# Reading a nanobody interface, substitution by substitution

The target is nucleoid-associated protein COA43_06135 from Pseudomonadota: MKDIMGLMKQAKTMQEKMEHAKAQVADLVAEGNSGGGLVRLTISGEGHMQSLKIDPVLVDKDEIEILEDLVIAAFHDAKVKMDQKQQETMKSAMGDLQLPPGLDMPF

The starting binder is this nanobody: QVQLVESGGGLVQAGGSLRLSCAASGFTVSLSLMAWYRQAPGKQRELVAAILKTGKTSYADFVKGRFTISRGNAKNTVYLQMNSLSVEDTAVYYCATYLQLPGRQIEEYWGQGTQVTVSS

Computed backbone of the complex, before any changes:
Amino acid sequence: MKDIMGLMKQAKTMQEKMEHAKAQVADLVAEGNSGGGLVRLTISGEGHMQSLKIDPVLVDKDEIEILEDLVIAAFHDAKVKMDQKQQETMKSAMGDLQLPPGLDMPF
Amino acid sequence: QVQLVESGGGLVQAGGSLRLSCAASGFTVSLSLMAWYRQAPGKQRELVAAILKTGKTSYADFVKGRFTISRGNAKNTVYLQMNSLSVEDTAVYYCATYLQLPGRQIEEYWGQGTQVTVSS
């Protein structure tokens, strides 16, 4: 008989680690910038923008497109950094988990 | 091909002046956002001054009153006139531009930098 109680314990441990990792990811913050700091913003691990700072030089009715494009670029920079943070957080939270034979990582 | 080449850096005594130049090719300076940045050893790169195509300028708080950004449109060049220099102004100075591309994209272009060293 396989140790079904041992498999159920490991499954519960994996579920608990997954819930903990999800909570850690939700609390992550990444800062992006563009134009060497002319636009700075932060996003959360849930993808919400939490802050945006725009250098006053960009506030010009004849220059709206460059402002918009720099904001988009700053978000892309933040997203790249957030993706790295999420990977490292998930790896750290799940890295010690020993999976039962035949089970894969949930992500 | 877009290129930015800084020049005019060097050693200067505190209280002295330098004029940095950024010669641009592959795009038109007068139609572009142009900026100067600096990076001292062990510090983050920081904005010094910027100029929009409209001629509107902005300066970092540490610089206001001492430095002036300008452009020579016939020479396709951006300048940074630096007066009343102090030791804290010692850094590598970079010229940069941000060119708008189709699809709501920005391409960043940077020069190689020019060293400014202020001795006491």

The site on the target combines a glycine loop (Gly35, Gly36), hydrophobic side chains (including Leu38, Val57, Ile66 and Leu70) and a series of acidic residues from Asp55 to Asp69. The nanobody meets it mainly through two of its binding loops, CDR2 and CDR3. Numbering is sequential along each chain and follows no antibody scheme.

All structures and outcomes here are computed predictions of the interface, and none was measured in a laboratory. Each mutant is made from the current lead, initially the starting design, and its substitutions are carried forward only if it ranks better.

## S58L

Binder Ser58 in CDR2 hydrogen-bonds to target Asp55 and rests against Val57. What happens when it becomes leucine?

Prediction: The mutant ranks worse, with no reliable placement on the target. Leucine cannot replace the hydroxyl's hydrogen bond, and it probably brings unwelcome nonpolar bulk close to a charged group.

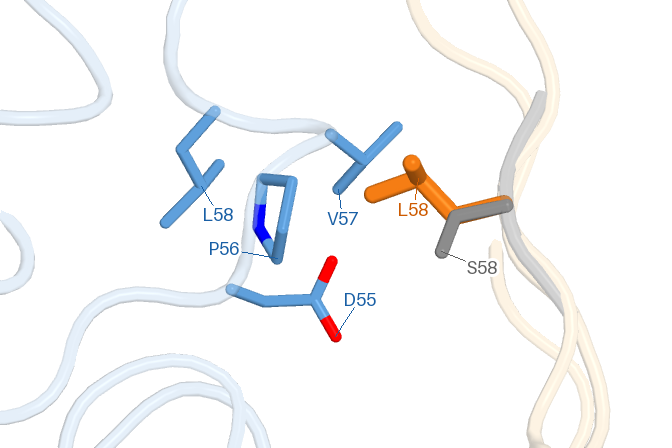
S58L laid onto the earlier pose near target Asp55 and Val57, with the old side chain gray, the new one orange and target residues blue. Each close-up shows one of several predicted models, with close polar atoms joined by dashes; the text goes by what most predictions agree on, which may be fewer bonds.

## T57N/Y98R

Binder Thr57 in CDR2 only grazes target Val57, while Tyr98 in CDR3 lies against target Gly35 and hydrogen-bonds to its backbone. How do asparagine and arginine fare in their places?

Prediction: This is a large predicted loss, and the pose is uncertain. Glycine leaves backbone exposed for a flat ring to cover, so losing the aromatic side chain is a plausible cause, though the two effects cannot be separated.

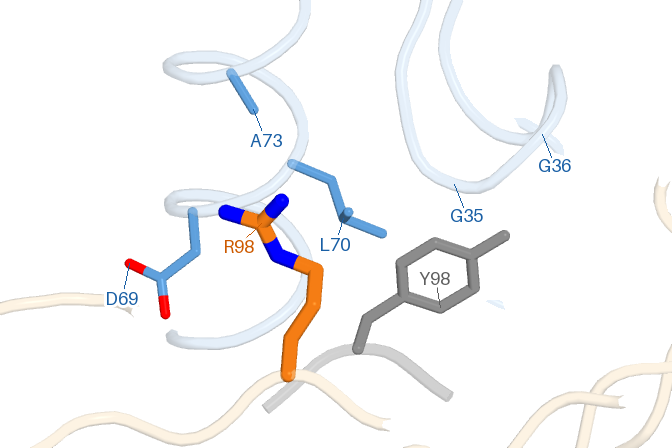
Y98R with target Gly35, Gly36, Asp69 and Leu70.

## I106V

In CDR3, binder Ile106 sits against target Asp69 and Leu70. Does shortening it by one carbon, to valine, matter?

Prediction: The ranking is about the same, so isoleucine stays. Valine keeps the contact with target Asp69 but loses Leu70, while binder Leu33 settles against target Leu38. A slightly smaller hydrophobic side chain appears to be tolerated.

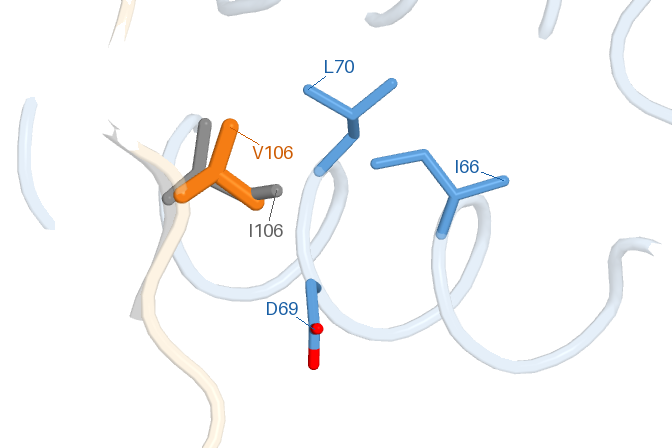
I106V beside target Ile66, Asp69 and Leu70.

## Y98L/R104Y

Binder Tyr98 covers target Gly35. Further along CDR3, Arg104 forms salt bridges with target Glu68 and Asp69 and touches Ile72. What follows from putting leucine at 98 and tyrosine at 104?

Prediction: The pair comes out behind in the prediction, and its contacts cannot be read with confidence. Leucine lacks a flat ring and tyrosine lacks a positive charge, so either substitution, or both, could be responsible.

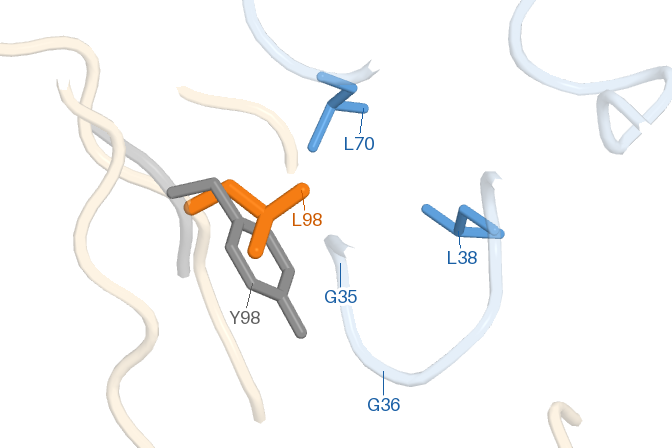
Y98L near target Gly35, Gly36, Leu38 and Leu70.

## I106N/E108G

Binder Ile106 contacts target Asp69 and Leu70, whereas Glu108, also in CDR3, just brushes target Ser34 and Gly35. What if they become asparagine and glycine?

Prediction: Together they are expected to hurt, and no dependable pose emerges. A polar amide may be a poor neighbour for target Leu70, and glycine may loosen the loop, but neither is tested alone.

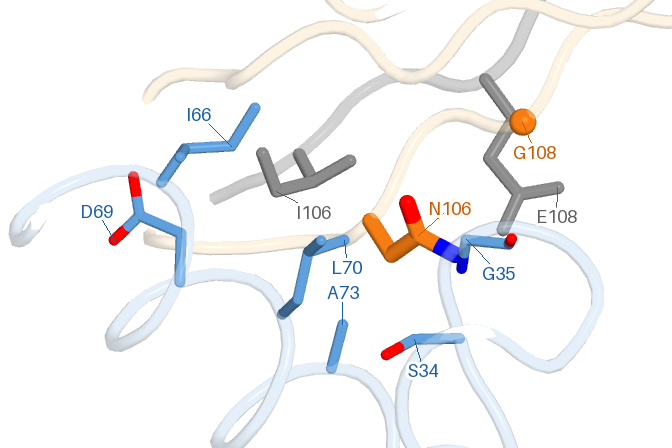
I106N/E108G with target Ser34, Gly35, Asp69 and Leu70.

## L33R

Binder Leu33 in CDR1 lies at the edge of contact with target Leu38, Leu58, Ile66 and Leu70. How does the longer, charged arginine do here?

Prediction: The modelled interaction gets weaker, and the nanobody's position is unsettled. Although the site is acidic overall, this patch is hydrophobic, so arginine would probably give up water without finding a nearby charge partner.

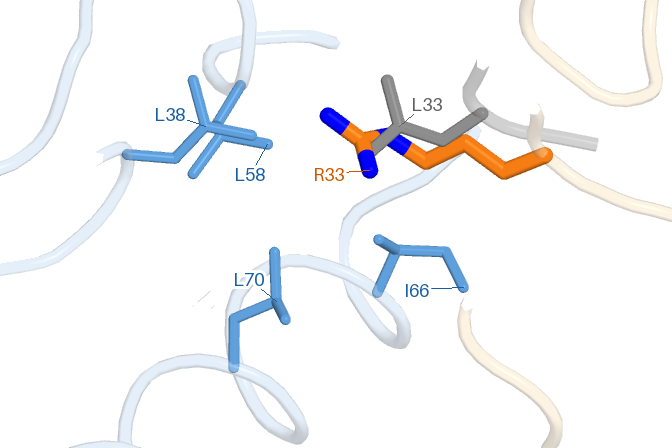
L33R among target Leu38, Leu58, Ile66 and Leu70.

## K53R/Q100R

Binder Lys53 in CDR2 touches target Glu63 and hydrogen-bonds to it through its own backbone. Gln100 in CDR3 leans on target Glu65 and Ile66, hydrogen-bonding to Asp69 and the Glu65 backbone. What does arginine at both positions do?

Prediction: The result is essentially a tie, and the current lead stands. Binder Arg53 forms a salt bridge with target Glu63 and a hydrogen bond to the Asp62 backbone, while binder Arg100 pairs with target Glu65 and Asp69. The new salt bridges may only repay the interactions they replace, or the substitutions may offset each other.

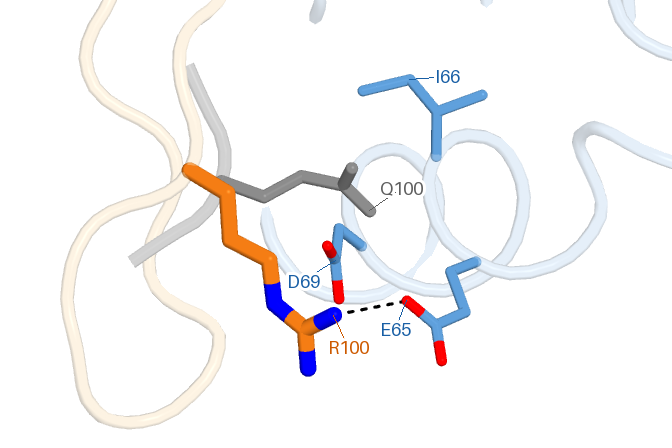
Q100R beside target Glu65, Ile66 and Asp69.

## T54K

Binder Thr54 in CDR2 hydrogen-bonds to target Asp60 and touches Glu63. How does a lysine rank among these acids?

Prediction: There is no appreciable change, and threonine is retained. Lysine lies against target Asp62 and Glu63, with a hydrogen bond from its backbone to Glu63. It forms no salt bridge and gives up the bond to Asp60, apparently an even trade.

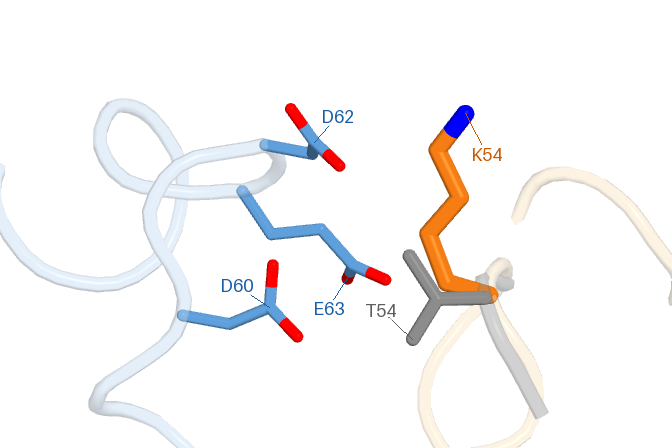
T54K with target Asp60, Asp62 and Glu63.

## K56D

Binder Lys56 in CDR2 hydrogen-bonds to the backbone of target Pro56 and Val59. What is the effect of exchanging it for aspartate?

Prediction: The mutant ranks far worse and cannot be placed reliably. Aspartate's side chain cannot donate hydrogen bonds to backbone carbonyls, and its negative charge is probably repelled by nearby target Asp60.

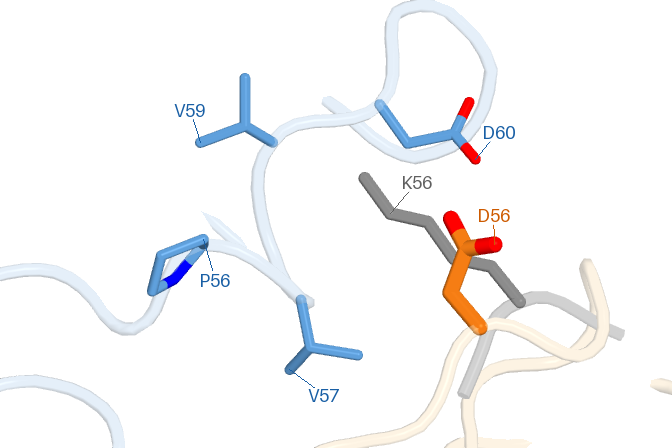
K56D near target Pro56, Val57, Val59 and Asp60.

## L52H/T57L

In CDR2, binder Leu52 nestles against target Val57, Asp60 and Glu63, while binder Thr57 hardly reaches target Val57. How do histidine at 52 and leucine at 57 compare?

Prediction: They bring a predicted loss, with no trustworthy pose. Histidine's polar ring may fit poorly where leucine packed, although the substitution at 57 could also contribute.

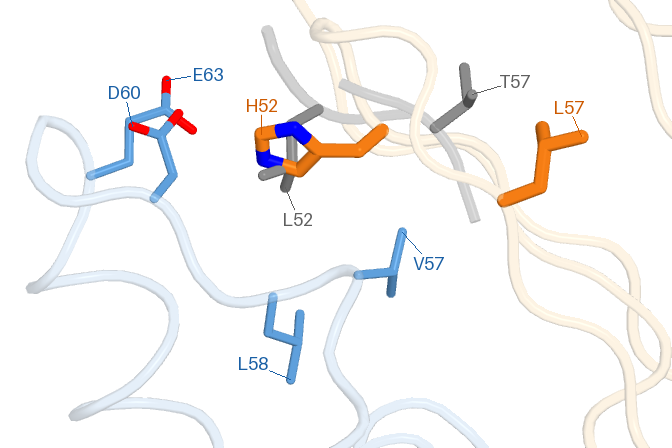
L52H/T57L with target Val57, Leu58, Asp60 and Glu63.

## E107K

Binder Glu107 in CDR3 has no lasting contact with the target. Does reversing its charge with lysine change anything?

Prediction: The mutant ranks about level with the current lead and is set aside. Lysine finds no steady partner either, suggesting that positive charge away from the contact surface does little, even against an acidic site.

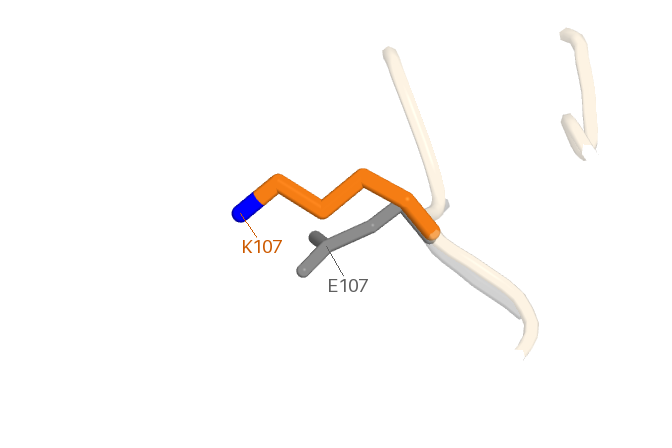
E107K, with no target residue close enough to be drawn.

## K53S

Binder Lys53 rests against target Glu63, but its hydrogen bond to that residue comes from the backbone. What happens when the long side chain shrinks to serine?

Prediction: The mutant ranks better and becomes the current lead. Serine hydrogen-bonds to target Glu63 and stays packed against it. Binder Thr54 shifts its packing from target Glu63 to Asp60, and binder Leu33 meets target Leu38. A short hydroxyl side chain may engage the carboxylate without the cost of ordering a long, flexible one.

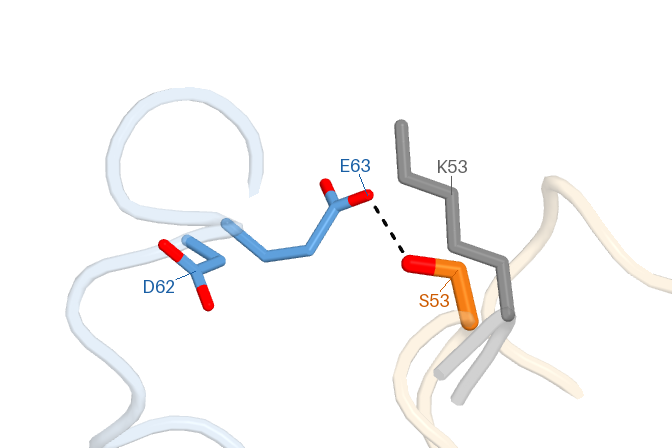
K53S beside target Asp62 and Glu63.

## L33M

With K53S in place, binder Leu33 contacts target Leu38. How does methionine, longer and still nonpolar, suit this patch?

Prediction: It comes out behind in the prediction. Methionine reaches target Leu38, Leu58 and Ile66, binder Glu108 gains a hydrogen bond to the target Gly35 backbone, and binder Thr54 shifts its packing back to target Glu63. These contacts do not explain the loss, a reminder that touching more residues need not improve a design.

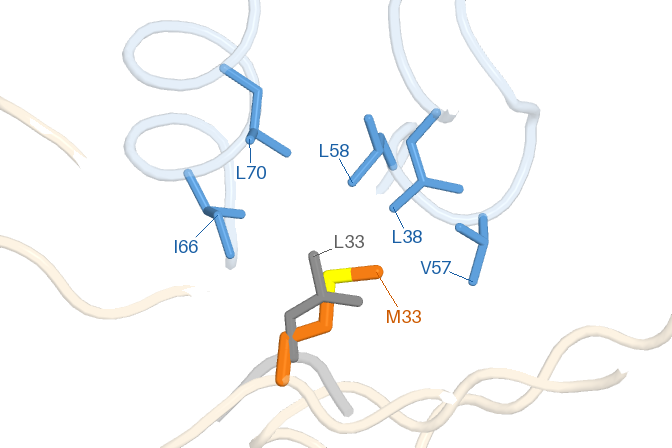
L33M among target Leu38, Leu58, Ile66 and Leu70.

## Q100K/R104N

Binder Gln100 touches target Ile66 and hydrogen-bonds to Asp69 and the Glu65 backbone, while binder Arg104 pairs with target Glu68 and Asp69. What if lysine at 100 and asparagine at 104 move the positive charge along CDR3?

Prediction: The modelled interaction gets weaker. Lysine forms a salt bridge with target Asp69, but asparagine makes no steady contact. Binder Leu52 also loses target Glu63, and binder Ile106 loses target Leu70. The new salt bridge probably cannot make up for those of Arg104, though neither substitution is isolated.

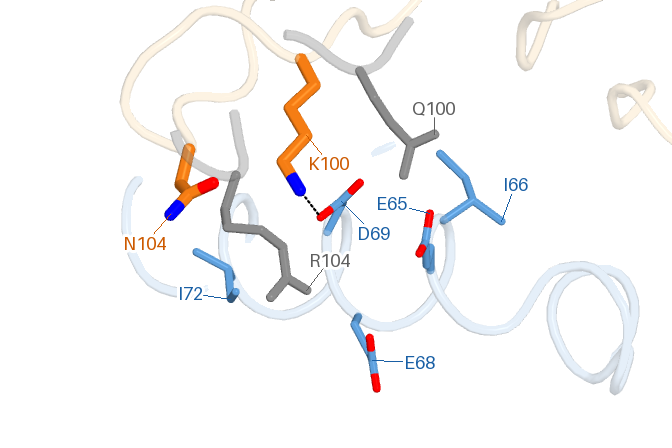
Q100K/R104N with target Glu65, Glu68, Asp69 and Ile72.

## K56N

In the current lead, binder Lys56 hydrogen-bonds to the backbone of target Pro56 and Val59 and touches Val57. How does a neutral asparagine perform?

Prediction: This is a predicted gain, and K56N joins K53S in the current lead. Asparagine hydrogen-bonds to the backbone of target Val57 and Val59, and binder Leu33 now reaches target Leu58. Since the similarly sized aspartate ranks far worse than lysine, the position seems to need a hydrogen-bond donor, with positive charge optional.

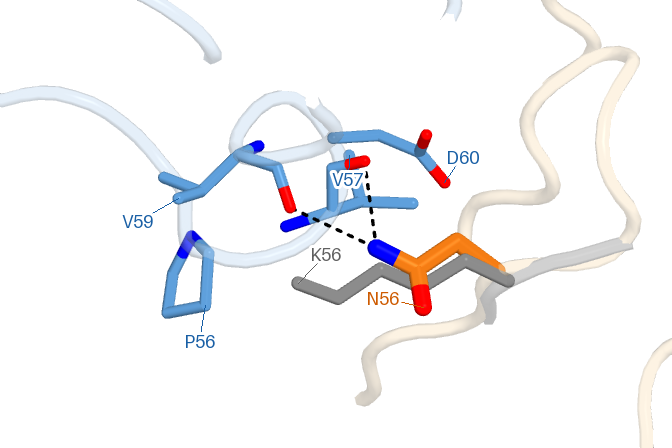
K56N near target Pro56, Val57, Val59 and Asp60.

## Q100R/I106F

Binder Gln100 now touches target Ile66 and hydrogen-bonds to Asp69, while binder Ile106 lies against target Asp69 and Leu70. What comes of arginine at 100 with phenylalanine at 106?

Prediction: The mutant falls far behind in the prediction, leaving no convincing pose. Arg100 was tolerated alongside K53R, so suspicion falls on the phenylalanine ring crowding the target helix, either alone or together with arginine.

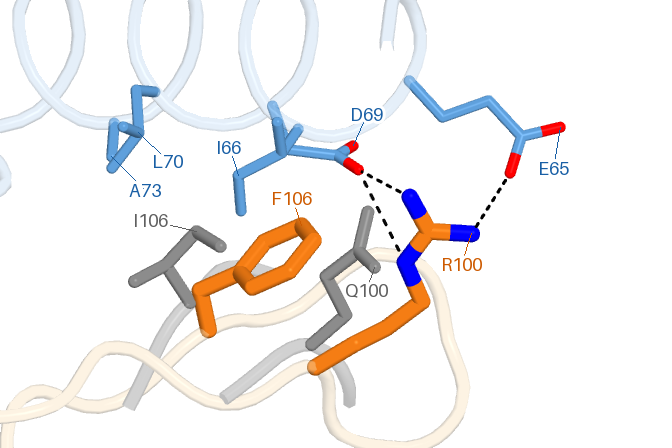
Q100R/I106F with target Glu65, Asp69, Leu70 and Ala73.

## Q100F

Binder Gln100 has both a hydrophobic neighbour, target Ile66, and a hydrogen-bond partner, target Asp69. How does phenylalanine fare between them?

Prediction: It is expected to hurt greatly, and the arrangement of the complex is uncertain. The ring cannot replace the hydrogen bond and may shield target Glu65 and Asp69 from water while offering no polar group in return.

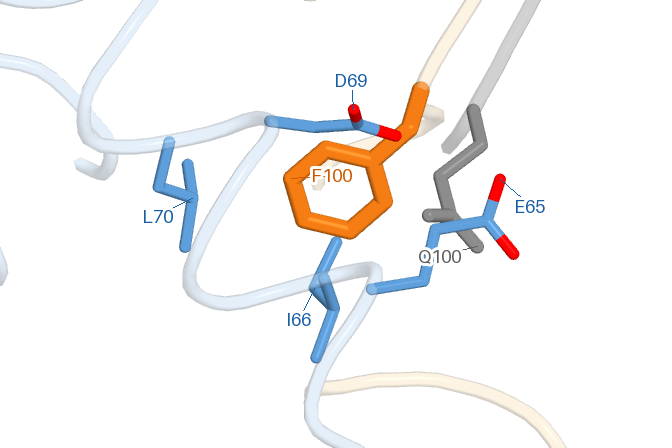
Q100F laid onto the earlier pose, with target Glu65, Ile66 and Asp69.

## A50W/I51W

At the start of CDR2, binder Ala50 sits against target Val57, which binder Ile51 only skims. What do two tryptophans do here?

Prediction: The pair ranks far worse, with no well-defined pose. A space that fits alanine may have no room for an indole ring, and tryptophan at 51 could disturb the nanobody's own packing. Their separate contributions are unknown.

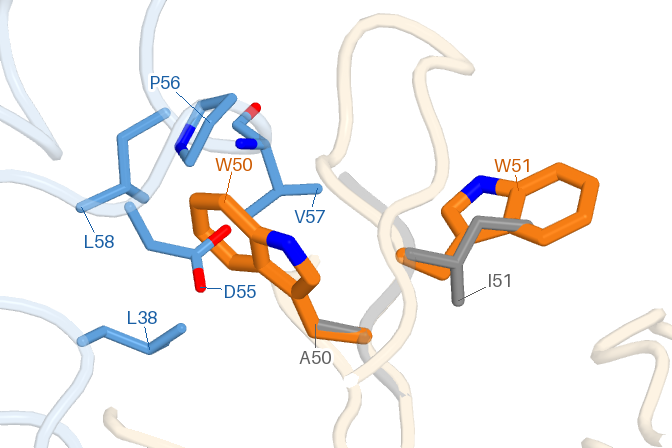
A50W/I51W laid onto the earlier pose, with target Leu38, Asp55 and Val57.

## Y98F/Q100R

Binder Tyr98 covers target Gly35 and hydrogen-bonds to the backbone of Gly35 and Gly36, while binder Gln100 engages target Ile66 and Asp69. What results from phenylalanine at 98 and arginine at 100?

Prediction: The modelled interaction gets stronger, and both substitutions enter the current lead. Phenylalanine stays on target Gly35 without the hydrogen bonds. Arginine lies along target Glu65 and Ile66 and forms salt bridges with Glu65 and Asp69. Binder Ile106 also gains target Ala73, and framework Trp110 meets target Gly36. The ring at 98 seems to matter more than its hydroxyl, but the gain belongs to the pair, since neither substitution is tested alone.

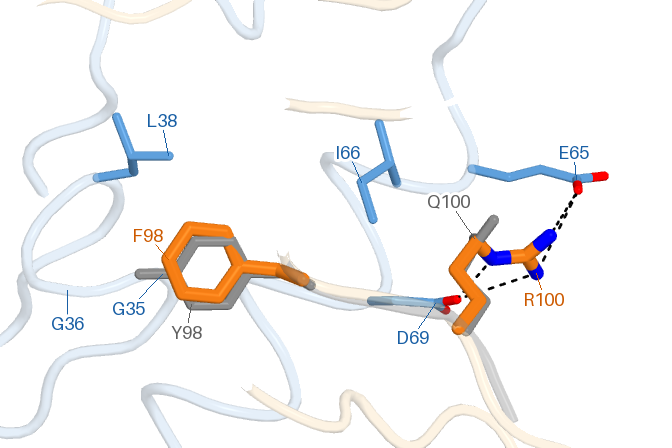
Y98F/Q100R with target Gly35, Gly36, Glu65 and Asp69.

## The resulting design: K53S/K56N/Y98F/Q100R

The best design of the series is: QVQLVESGGGLVQAGGSLRLSCAASGFTVSLSLMAWYRQAPGKQRELVAAILSTGNTSYADFVKGRFTISRGNAKNTVYLQMNSLSVEDTAVYYCATFLRLPGRQIEEYWGQGTQVTVSS

It ranks far better than the start, and its predicted interface is moderately confident. Whether it really binds is unknown.

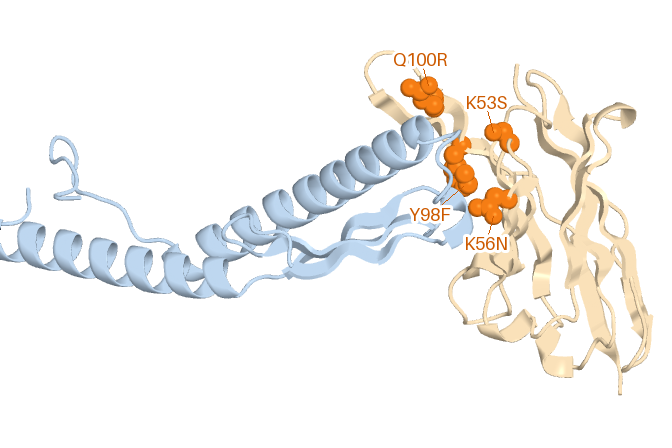
The whole final complex, with the target pale blue, the binder pale orange and the side chains that differ from the start as orange spheres.

## What this target wants from a binder

In CDR2, the predictions favor compact hydrogen-bond donors. Binder Ser53, Thr54 and Ser58 serve target Glu63, Asp60 and Asp55 respectively, and binder Asn56 bonds to the backbone around target Val57. Binder Ala50 and Leu52 supply nonpolar packing against that same valine.

In CDR3, they favor positive charge where it reaches the target's acidic helix: binder Arg104 at target Glu68 and Asp69 and, in combination with Phe98, binder Arg100 at target Glu65 and Asp69. The binder's aromatic Tyr37, Phe98 and Trp110 cover the glycine loop. Medium-sized aliphatic side chains suit the hydrophobic patches, with binder Leu33 on target Leu38 and Leu58 and binder Ile106 on target Leu70 and Ala73.

The predictions disfavor aspartate at binder position 56, arginine or methionine at 33, and hydrophobic replacements for the hydrogen-bonding residues at 58 and 100. Paired substitutions also argue, less directly, against removing Arg104 or the ring at 98, and against large rings at 50, 51 or 106. Added positive charge alone brings no predicted gain at 54 or 107, so each side chain is best matched to its immediate neighbours on the target.